# Designing a nanobody against a MerR HTH family regulatory protein from *Sulfidibacter corallicola*

Target sequence: MTVQKPSELIFQELSSFAKKHNLNLSVKELSTWAERMFTRLNGQLVTHKEAAAMLGVSPEMMHHYRKDALIEGIPKNPHAARPHWLYQLCDVLQLKSYRASLRAKRQTSGQA

Starting nanobody, numbered sequentially along the chain: EVQLVESGGGLVQAGGSLRLSCVASGITAGPDFVAWYRQPPGNERDWVATIILDEGLYADSVKGRFTVSRDNAKNTLYLQMNSLEPEDTATYYCWDFIFGIWGQGTLVTVSS

A model of the two together, with the target as the first chain:
Amino acid sequence: MTVQKPSELIFQELSSFAKKHNLNLSVKELSTWAERMFTRLNGQLVTHKEAAAMLGVSPEMMHHYRKDALIEGIPKNPHAARPHWLYQLCDVLQLKSYRASLRAKRQTSGQA
Amino acid sequence: EVQLVESGGGLVQAGGSLRLSCVASGITAGPDFVAWYRQPPGNERDWVATIILDEGLYADSVKGRFTVSRDNAKNTLYLQMNSLEPEDTATYYCWDFIFGIWGQGTLVTVSS
Repeated sequence: MTVQKPSELIFQELSSFAKKHNLNLSVKELSTWAERMFTRLNGQLVTHKEAAAMLGVSPEMMHHYRKDALIEGIPKNPHAARPHWLYQLCDVLQLKSYRASLRAKRQTSGQA
Repeated sequence: EVQLVESGGGLVQAGGSLRLSCVASGITAGPDFVAWYRQPPGNERDWVATIILDEGLYADSVKGRFTVSRDNAKNTLYLQMNSLEPEDTATYYCWDFIFGIWGQGTLVTVSS
């Protein structure tokens, strides 16, 4: 399974938005915006609650994702017994896309 | 808690102006990709305007009359609406691309 790069995920979302609203944007313009948006978002951290909201899941489910190594957690205080967890924003976007692809495969698995 | 709250709606005479606000709370990444939609009475929700990386994109029906802007220090997106017409009467919503959330809406009524 190939993991999509965050800039490719952003490009796909921007392309869908442009098509939906009949915006006359070239592939080059969309690619430029996707790369620039990735540059602004890269390195940004989100809290455990923010990550859960982005994914549409409970904070408890975020703990399961971290324990199953689906996303890397960054402890705010690495010496705390129960640390507050942070996540790379781009990792959360990548996990969101991965979950969407799994749902799409389940919808079509009975036909393949 | 991640929320979007719209405000600034009200009753205004045709030809008037109104500025809507969309305040994002519980978000550390800021409102980098936010869209304004509106739902006229008895109709579907229509796209109005979007800000991407400090650039505004607009539906044809509002070009030249509406302007999006943002204030990162206040975590707020604005929609400046000028030369309002009765057809602009609608509930206006903001939507955040990154977190996938909607606000509650703010009602704008334009009377002749």

Every structure and binding outcome here comes from computational prediction, not measurement.

## Variant 1

A colleague expects E55S/I98L to bind more poorly than the starting nanobody. Do the predictions agree?

Result: No, predicted binding is stronger, and this variant becomes the template, the best design so far. In CDR2, Ser55 rests against target Trp33, which Glu55 only grazes. In CDR3, Leu98 settles against target Leu41 and Met54, where Ile98 fits loosely. Closer packing at either site could explain the gain.

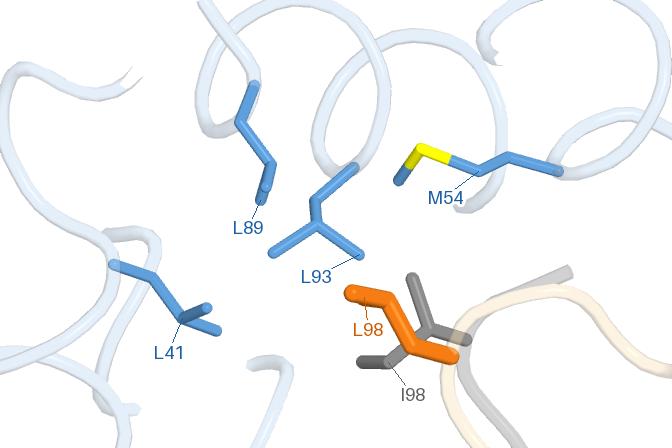
I98L (old side chain gray, new orange) with target Leu41, Met54, Leu89 and Leu93 (blue). Here and below, any dashes link polar atoms that lie close in one sampled model; the text follows the consensus of the predictions, so the two can differ.

## Variant 2

Should L53D be considered a gain-of-binding mutation?

Result: No, it loses predicted binding. CDR2's Leu53 lies against target Arg36 and Met37, whereas Asp53 forms a salt bridge with Arg36. The charge pair apparently cannot repay the lost nonpolar contact.

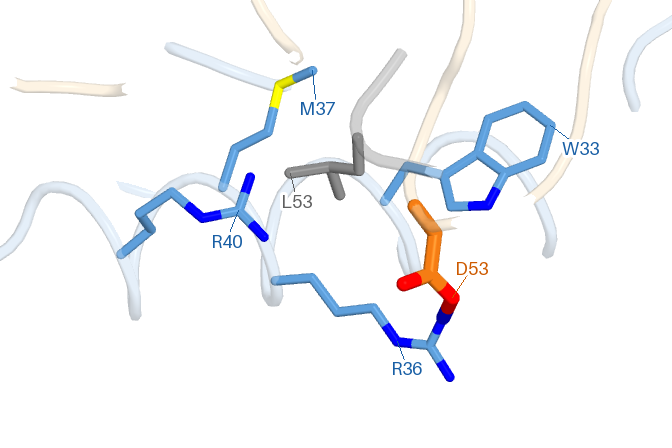
L53D with target Trp33, Arg36, Met37 and Arg40.

## Variant 3

Is L57N predicted to be beneficial, detrimental or neutral?

Result: Detrimental. CDR2's Leu57 covers target Leu25 and Trp33, but Asn57 only brushes target Leu23, and the binder shifts. A polar amide probably suits this hydrophobic patch poorly.

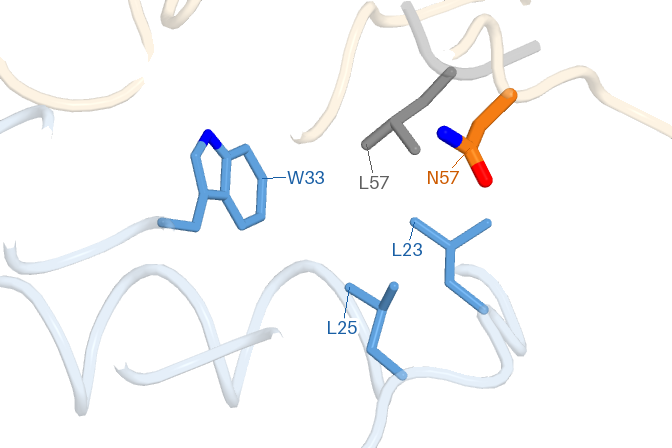
L57N with target Leu23, Leu25 and Trp33.

## Variant 4

Does T28I/G30N help, hurt or leave predicted binding unchanged?

Result: It is about neutral, so the template stays. In CDR1, Ile28 gives up Thr28's hydrogen bonds to target Glu50, while Asn30 skims target Arg40, which Gly30 does not reach. Those bonds seem dispensable, though new packing by binder Ile27 and Ile52 may compensate.

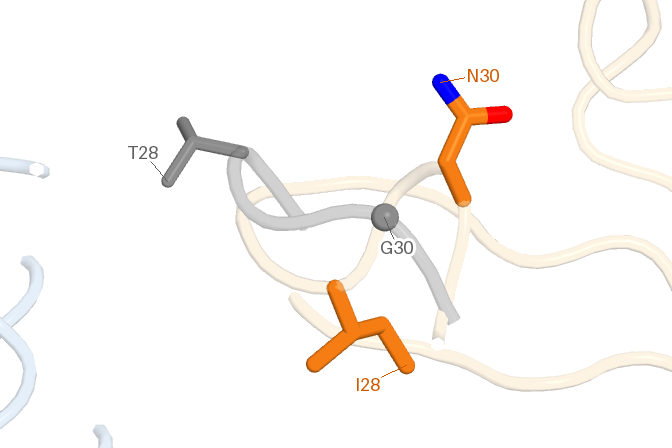
T28I/G30N, with the old binder overlaid on the new pose and no target residue close enough to draw.

## Variant 5

Will L57F/L98V let the binder engage the target more strongly?

Result: No, modelled binding weakens. Phe57 keeps Leu57's contact with target Leu25 but trades Trp33 for Leu23. Val98, shorter than leucine, holds target Leu41 but loses Met54. Both remain hydrophobic, so shape is the likely problem at one or both sites.

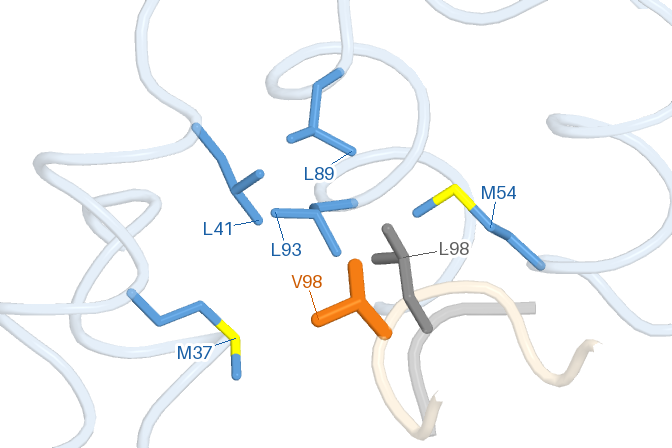
L98V with target Met37, Leu41, Met54, Leu89 and Leu93.

## Variant 6

Does G26L/G30N/F99W bind less well than the template?

Result: No, it is predicted to bind about as well, and the template stays. CDR3's Phe99 touches target Glu50 and Met54, while the larger Trp99 spans Met54, Leu89, Val92, Leu93 and Lys96. CDR1's Leu26 and Asn30 contribute little contact, and binder Thr28 loses its hydrogen bonds. Gains and losses may cancel.

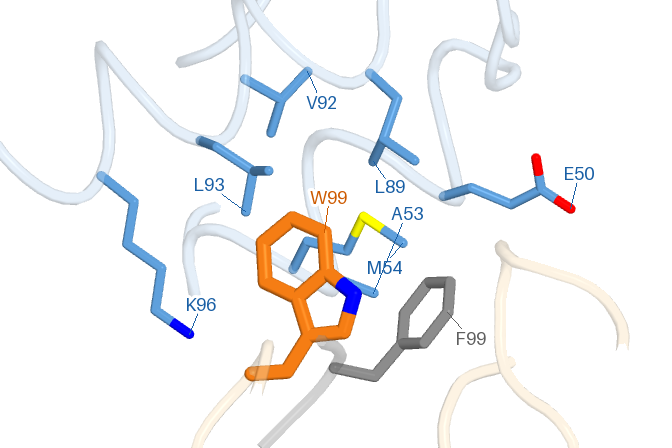
F99W with target Glu50, Met54, Leu89, Val92, Leu93 and Lys96.

## Variant 7

A colleague expects A29Y/A35L to bind more poorly than the template. Do the predictions agree?

Result: Yes, predicted binding is far weaker. In CDR1, Tyr29 presses on target Leu41, Gln44 and Leu89, which Ala29 merely skirts, and Leu35 meets target Phe17 as Ala35 does. Binder Phe33 exchanges target Leu14 for Leu41. The added bulk may unseat the loop, but the contacts do not explain so large a drop.

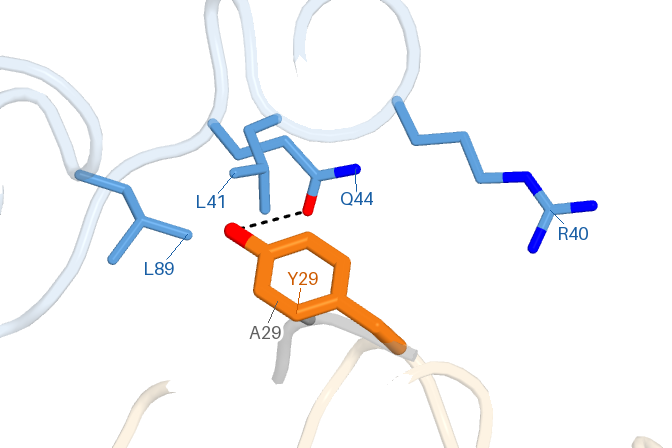
A29Y with target Arg40, Leu41, Gln44 and Leu89.

## Variant 8

Should F33Y be considered a gain-of-binding mutation?

Result: No, computed binding falls. CDR1's Phe33 nestles among target Leu14, Phe17 and Met37, but Tyr33 retains only Met37. The added hydroxyl is probably hard to accommodate in these nonpolar surroundings.

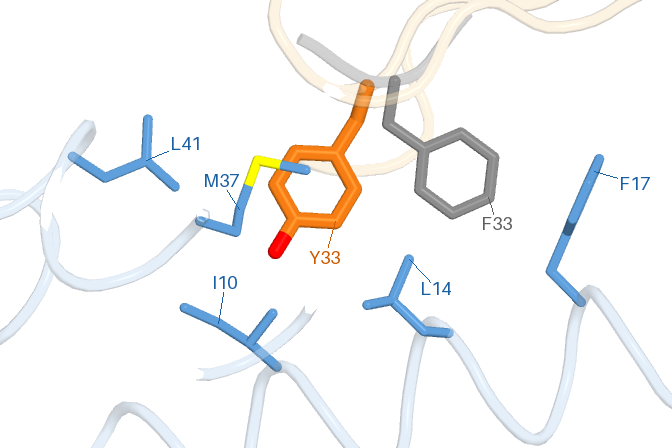
F33Y with target Ile10, Leu14, Phe17, Met37 and Leu41.

## Variant 9

Is T28I/L57F/F99W predicted to be beneficial, detrimental or neutral?

Result: Detrimental. Ile28 loses Thr28's bonds to target Glu50, Phe57 again leaves target Trp33, and the binder shifts. Trp99 now meets target Val46, Glu50 and Met54, missing the patch around Leu93. L57F, shared with variant 5, is a suspect, although it is not tested alone.

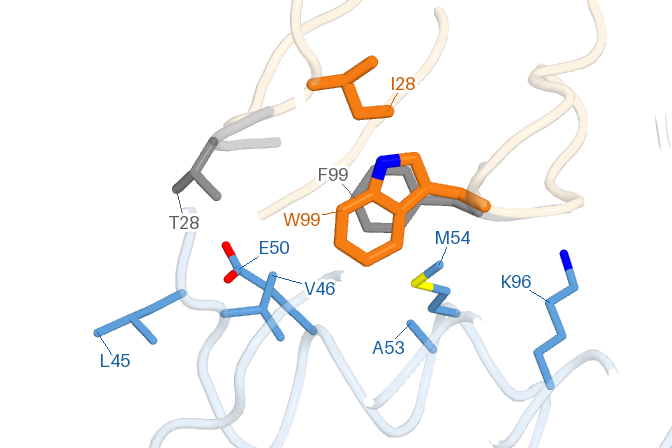
F99W and T28I with target Val46, Glu50, Ala53, Met54 and Lys96.

## Variant 10

Does L53T/F97D/L98F help, hurt or leave predicted binding unchanged?

Result: It hurts greatly, and the model cannot place the binder reliably. In the template, CDR3's Phe97 touches target Glu13 and Met37, so Asp97 could put one negative charge beside another. Thr53 shortens a packing side chain, and Phe98 enlarges one. Any of these could contribute.

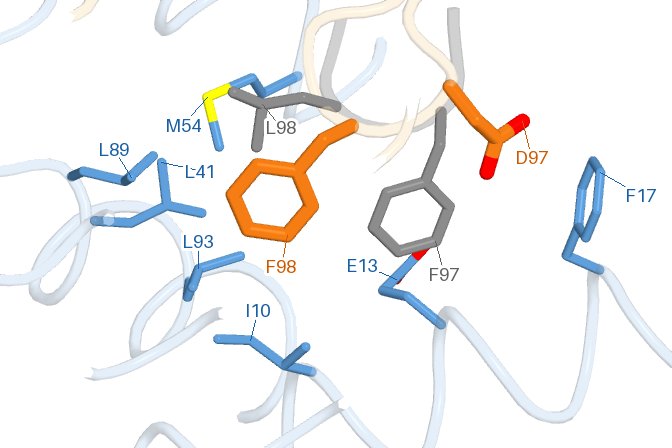
L98F and F97D with target Glu13, Phe17, Leu41, Met54 and Leu93.

## Variant 11

Will G26P/L98H/F99R let the binder engage the target more strongly?

Result: No, predicted binding is weaker. Pro26 loses glycine's faint contact with target Glu50. His98 keeps target Leu41 but swaps Met54 for Met37, and Arg99 only grazes target Glu50 and Met54, where Phe99 sits closely. Polar side chains likely serve this largely hydrophobic surface poorly.

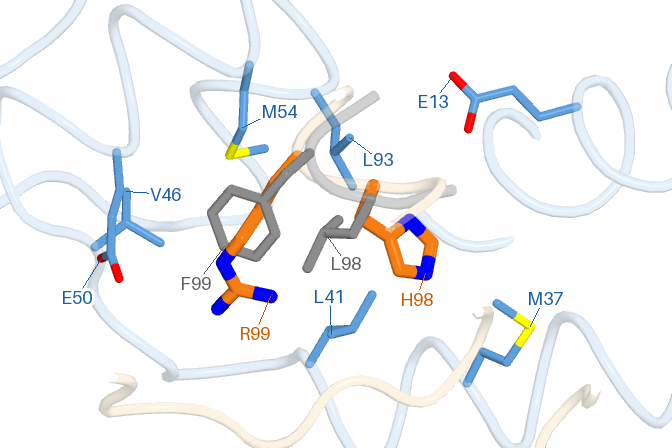
L98H and F99R with target Met37, Leu41, Val46, Glu50 and Met54.

## Variant 12

Does G26L/F33A/F97I bind less well than the template?

Result: No, it is predicted to bind far better and becomes the template. Leu26 now leans on target Glu50. Ala33 keeps only target Met37, giving up Leu14 and Phe17, while Ile97 holds target Glu13 and exchanges Met37 for Phe17. Binder Leu98 gains target Ile10 and Glu13.

Removing two aromatic rings may let CDR3 settle against the target's Ile10–Phe17 helix, though no single mutation can be credited. The gain comes despite losing binder Thr28's hydrogen bonds and binder Leu57's contact with target Trp33, so neither appears essential.

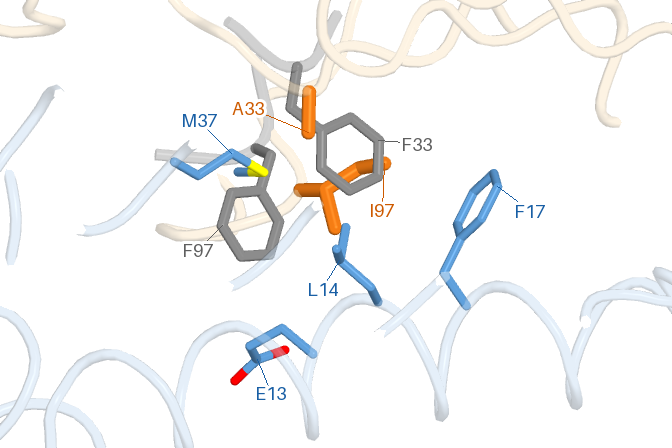
F97I and F33A with target Glu13, Leu14, Phe17 and Met37.

## Variant 13

A colleague expects A33V/I97L to bind more poorly than the template. Do the predictions agree?

Result: No, predicted binding is comparable, and the template stays. Val33 preserves alanine's contact with target Met37, and Leu97 preserves isoleucine's with target Glu13 and Phe17. Both sites seem to tolerate modest aliphatic changes.

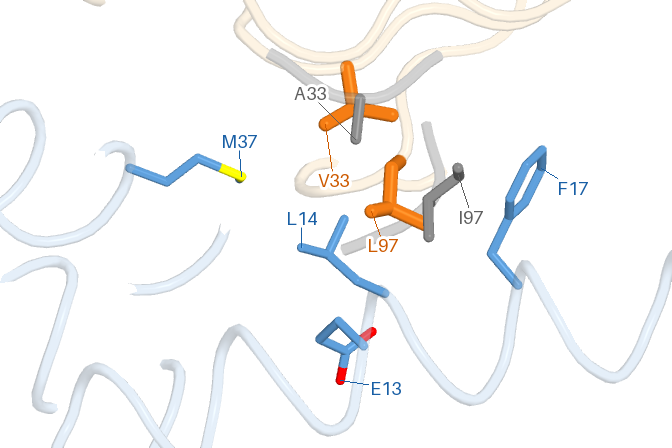
I97L and A33V with target Glu13, Leu14, Phe17 and Met37.

## Variant 14

Should T28I be considered a gain-of-binding mutation?

Result: No, it is predicted to be neutral and is not kept. Thr28 has no stable partner in this template. Ile28 reaches target Gln44, while neighboring Ile27 lets go of target Met54. This position appears to matter little.

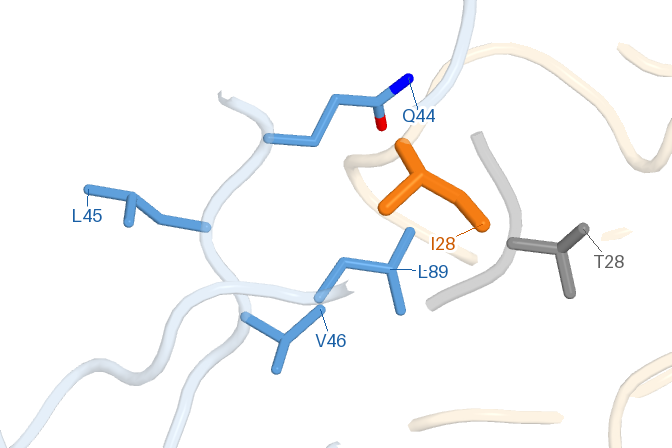
T28I, with the old binder overlaid on the new pose, beside target Gln44, Leu45, Val46 and Leu89.

## Variant 15

Is I52V/F99L predicted to be beneficial, detrimental or neutral?

Result: Detrimental. CDR2's Val52 touches target Trp33, as Ile52 does. In this template Phe99 covers target Met54, Leu89, Val92 and Leu93, but Leu99 reaches only the first two. That smaller footprint is the likelier cause, although the mutations are not separated.

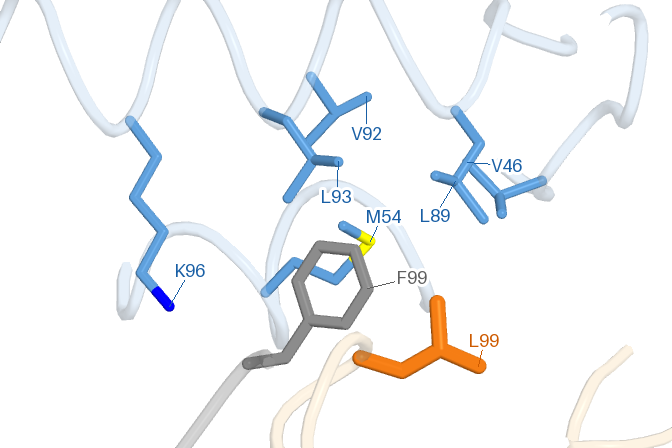
F99L with target Met54, Leu89, Val92 and Leu93.

## Variant 16

Does I52R/G100S help, hurt or leave predicted binding unchanged?

Result: It is about neutral, so the template stays. Arg52 keeps isoleucine's contact with target Trp33 and adds Leu25 and Glu29; its long aliphatic stem may stand in for isoleucine. CDR3's Ser100, like Gly100, only brushes target Lys96.

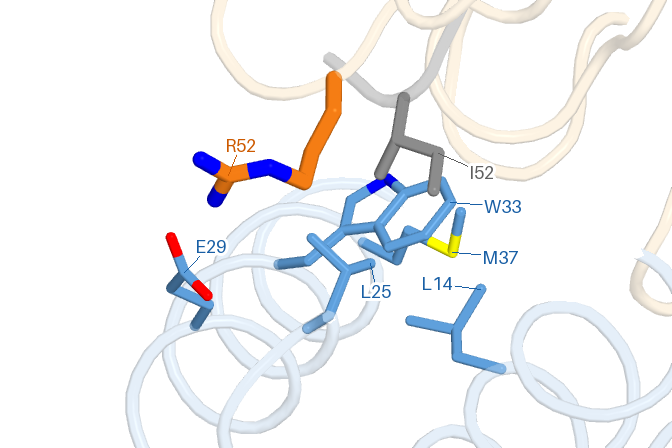
I52R with target Leu25, Glu29 and Trp33.

## Variant 17

Will F99W let the binder engage the target more strongly?

Result: Yes, predicted binding strengthens, and this variant becomes the template. Trp99 retains phenylalanine's contacts with target Met54, Leu89, Val92 and Leu93 and adds Lys96, while binder Leu98 gains target Leu93. The broader ring probably covers the patch more fully. Variants 6 and 9 carry it without a gain, so the accompanying residues matter.

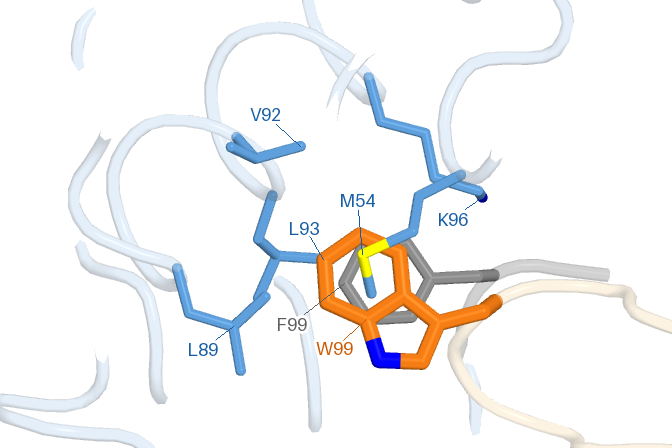
F99W with target Met54, Leu89, Val92, Leu93 and Lys96.

## Variant 18

Does T50D/D54N bind less well than the template?

Result: Yes, far less well in the prediction. In CDR2, Thr50 sits against target Phe17, which Asp50 scarcely touches. Asn54 loses Asp54's glancing contact with target Arg36, and binder Asp32 and Leu53 also lose packing. A carboxylate beside an aromatic face is a plausible cause, though removing the charge near Arg36 may contribute.

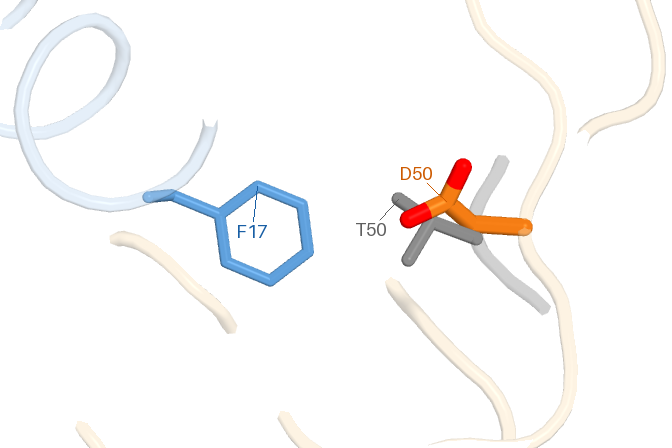
T50D with target Phe17.

## What this target wants from a binder

The best design is variant 17, carrying G26L/F33A/E55S/F97I/I98L/F99W and predicted to bind far better than the starting nanobody.

Final sequence: EVQLVESGGGLVQAGGSLRLSCVASLITAGPDAVAWYRQPPGNERDWVATIILDSGLYADSVKGRFTVSRDNAKNTLYLQMNSLEPEDTATYYCWDILWGIWGQGTLVTVSS

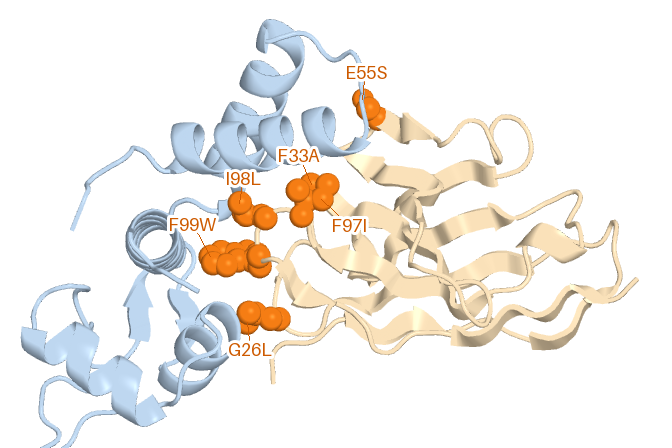
The final complex, with the target pale blue, the binder pale orange and side chains that differ from the start as orange spheres.

The predictions favor well-fitted hydrophobic side chains on the target's helices. In CDR3, they favor tryptophan at 99 against target Met54, Leu89, Val92, Leu93 and Lys96, leucine at 98 against target Ile10, Glu13 and Leu93, and isoleucine or leucine at 97 against target Phe17. That same Phe17 is surrounded by binder Ala35, Trp47, Thr50 and Trp95.

A small nonpolar residue at binder position 33 suits target Met37. In CDR2, Ile52, Leu53 and Ser55 gather around target Trp33, and Leu57 covers target Leu25. Two polar contacts appear in both the starting and final models, though neither is tested by mutation: binder Asp32 with target Arg40, and binder Tyr37 with target His21. Binder positions 28, 30, 52 and 100 seem more forgiving.

The predictions disfavor aspartate at binder position 53, asparagine at 57 and tyrosine at 33. With less certainty, because the mutations come in groups, they also disfavor aspartate at 50 or 97, polar residues at 98 and 99, smaller side chains at those two positions, and extra bulk at 29, 35, 57 or 98.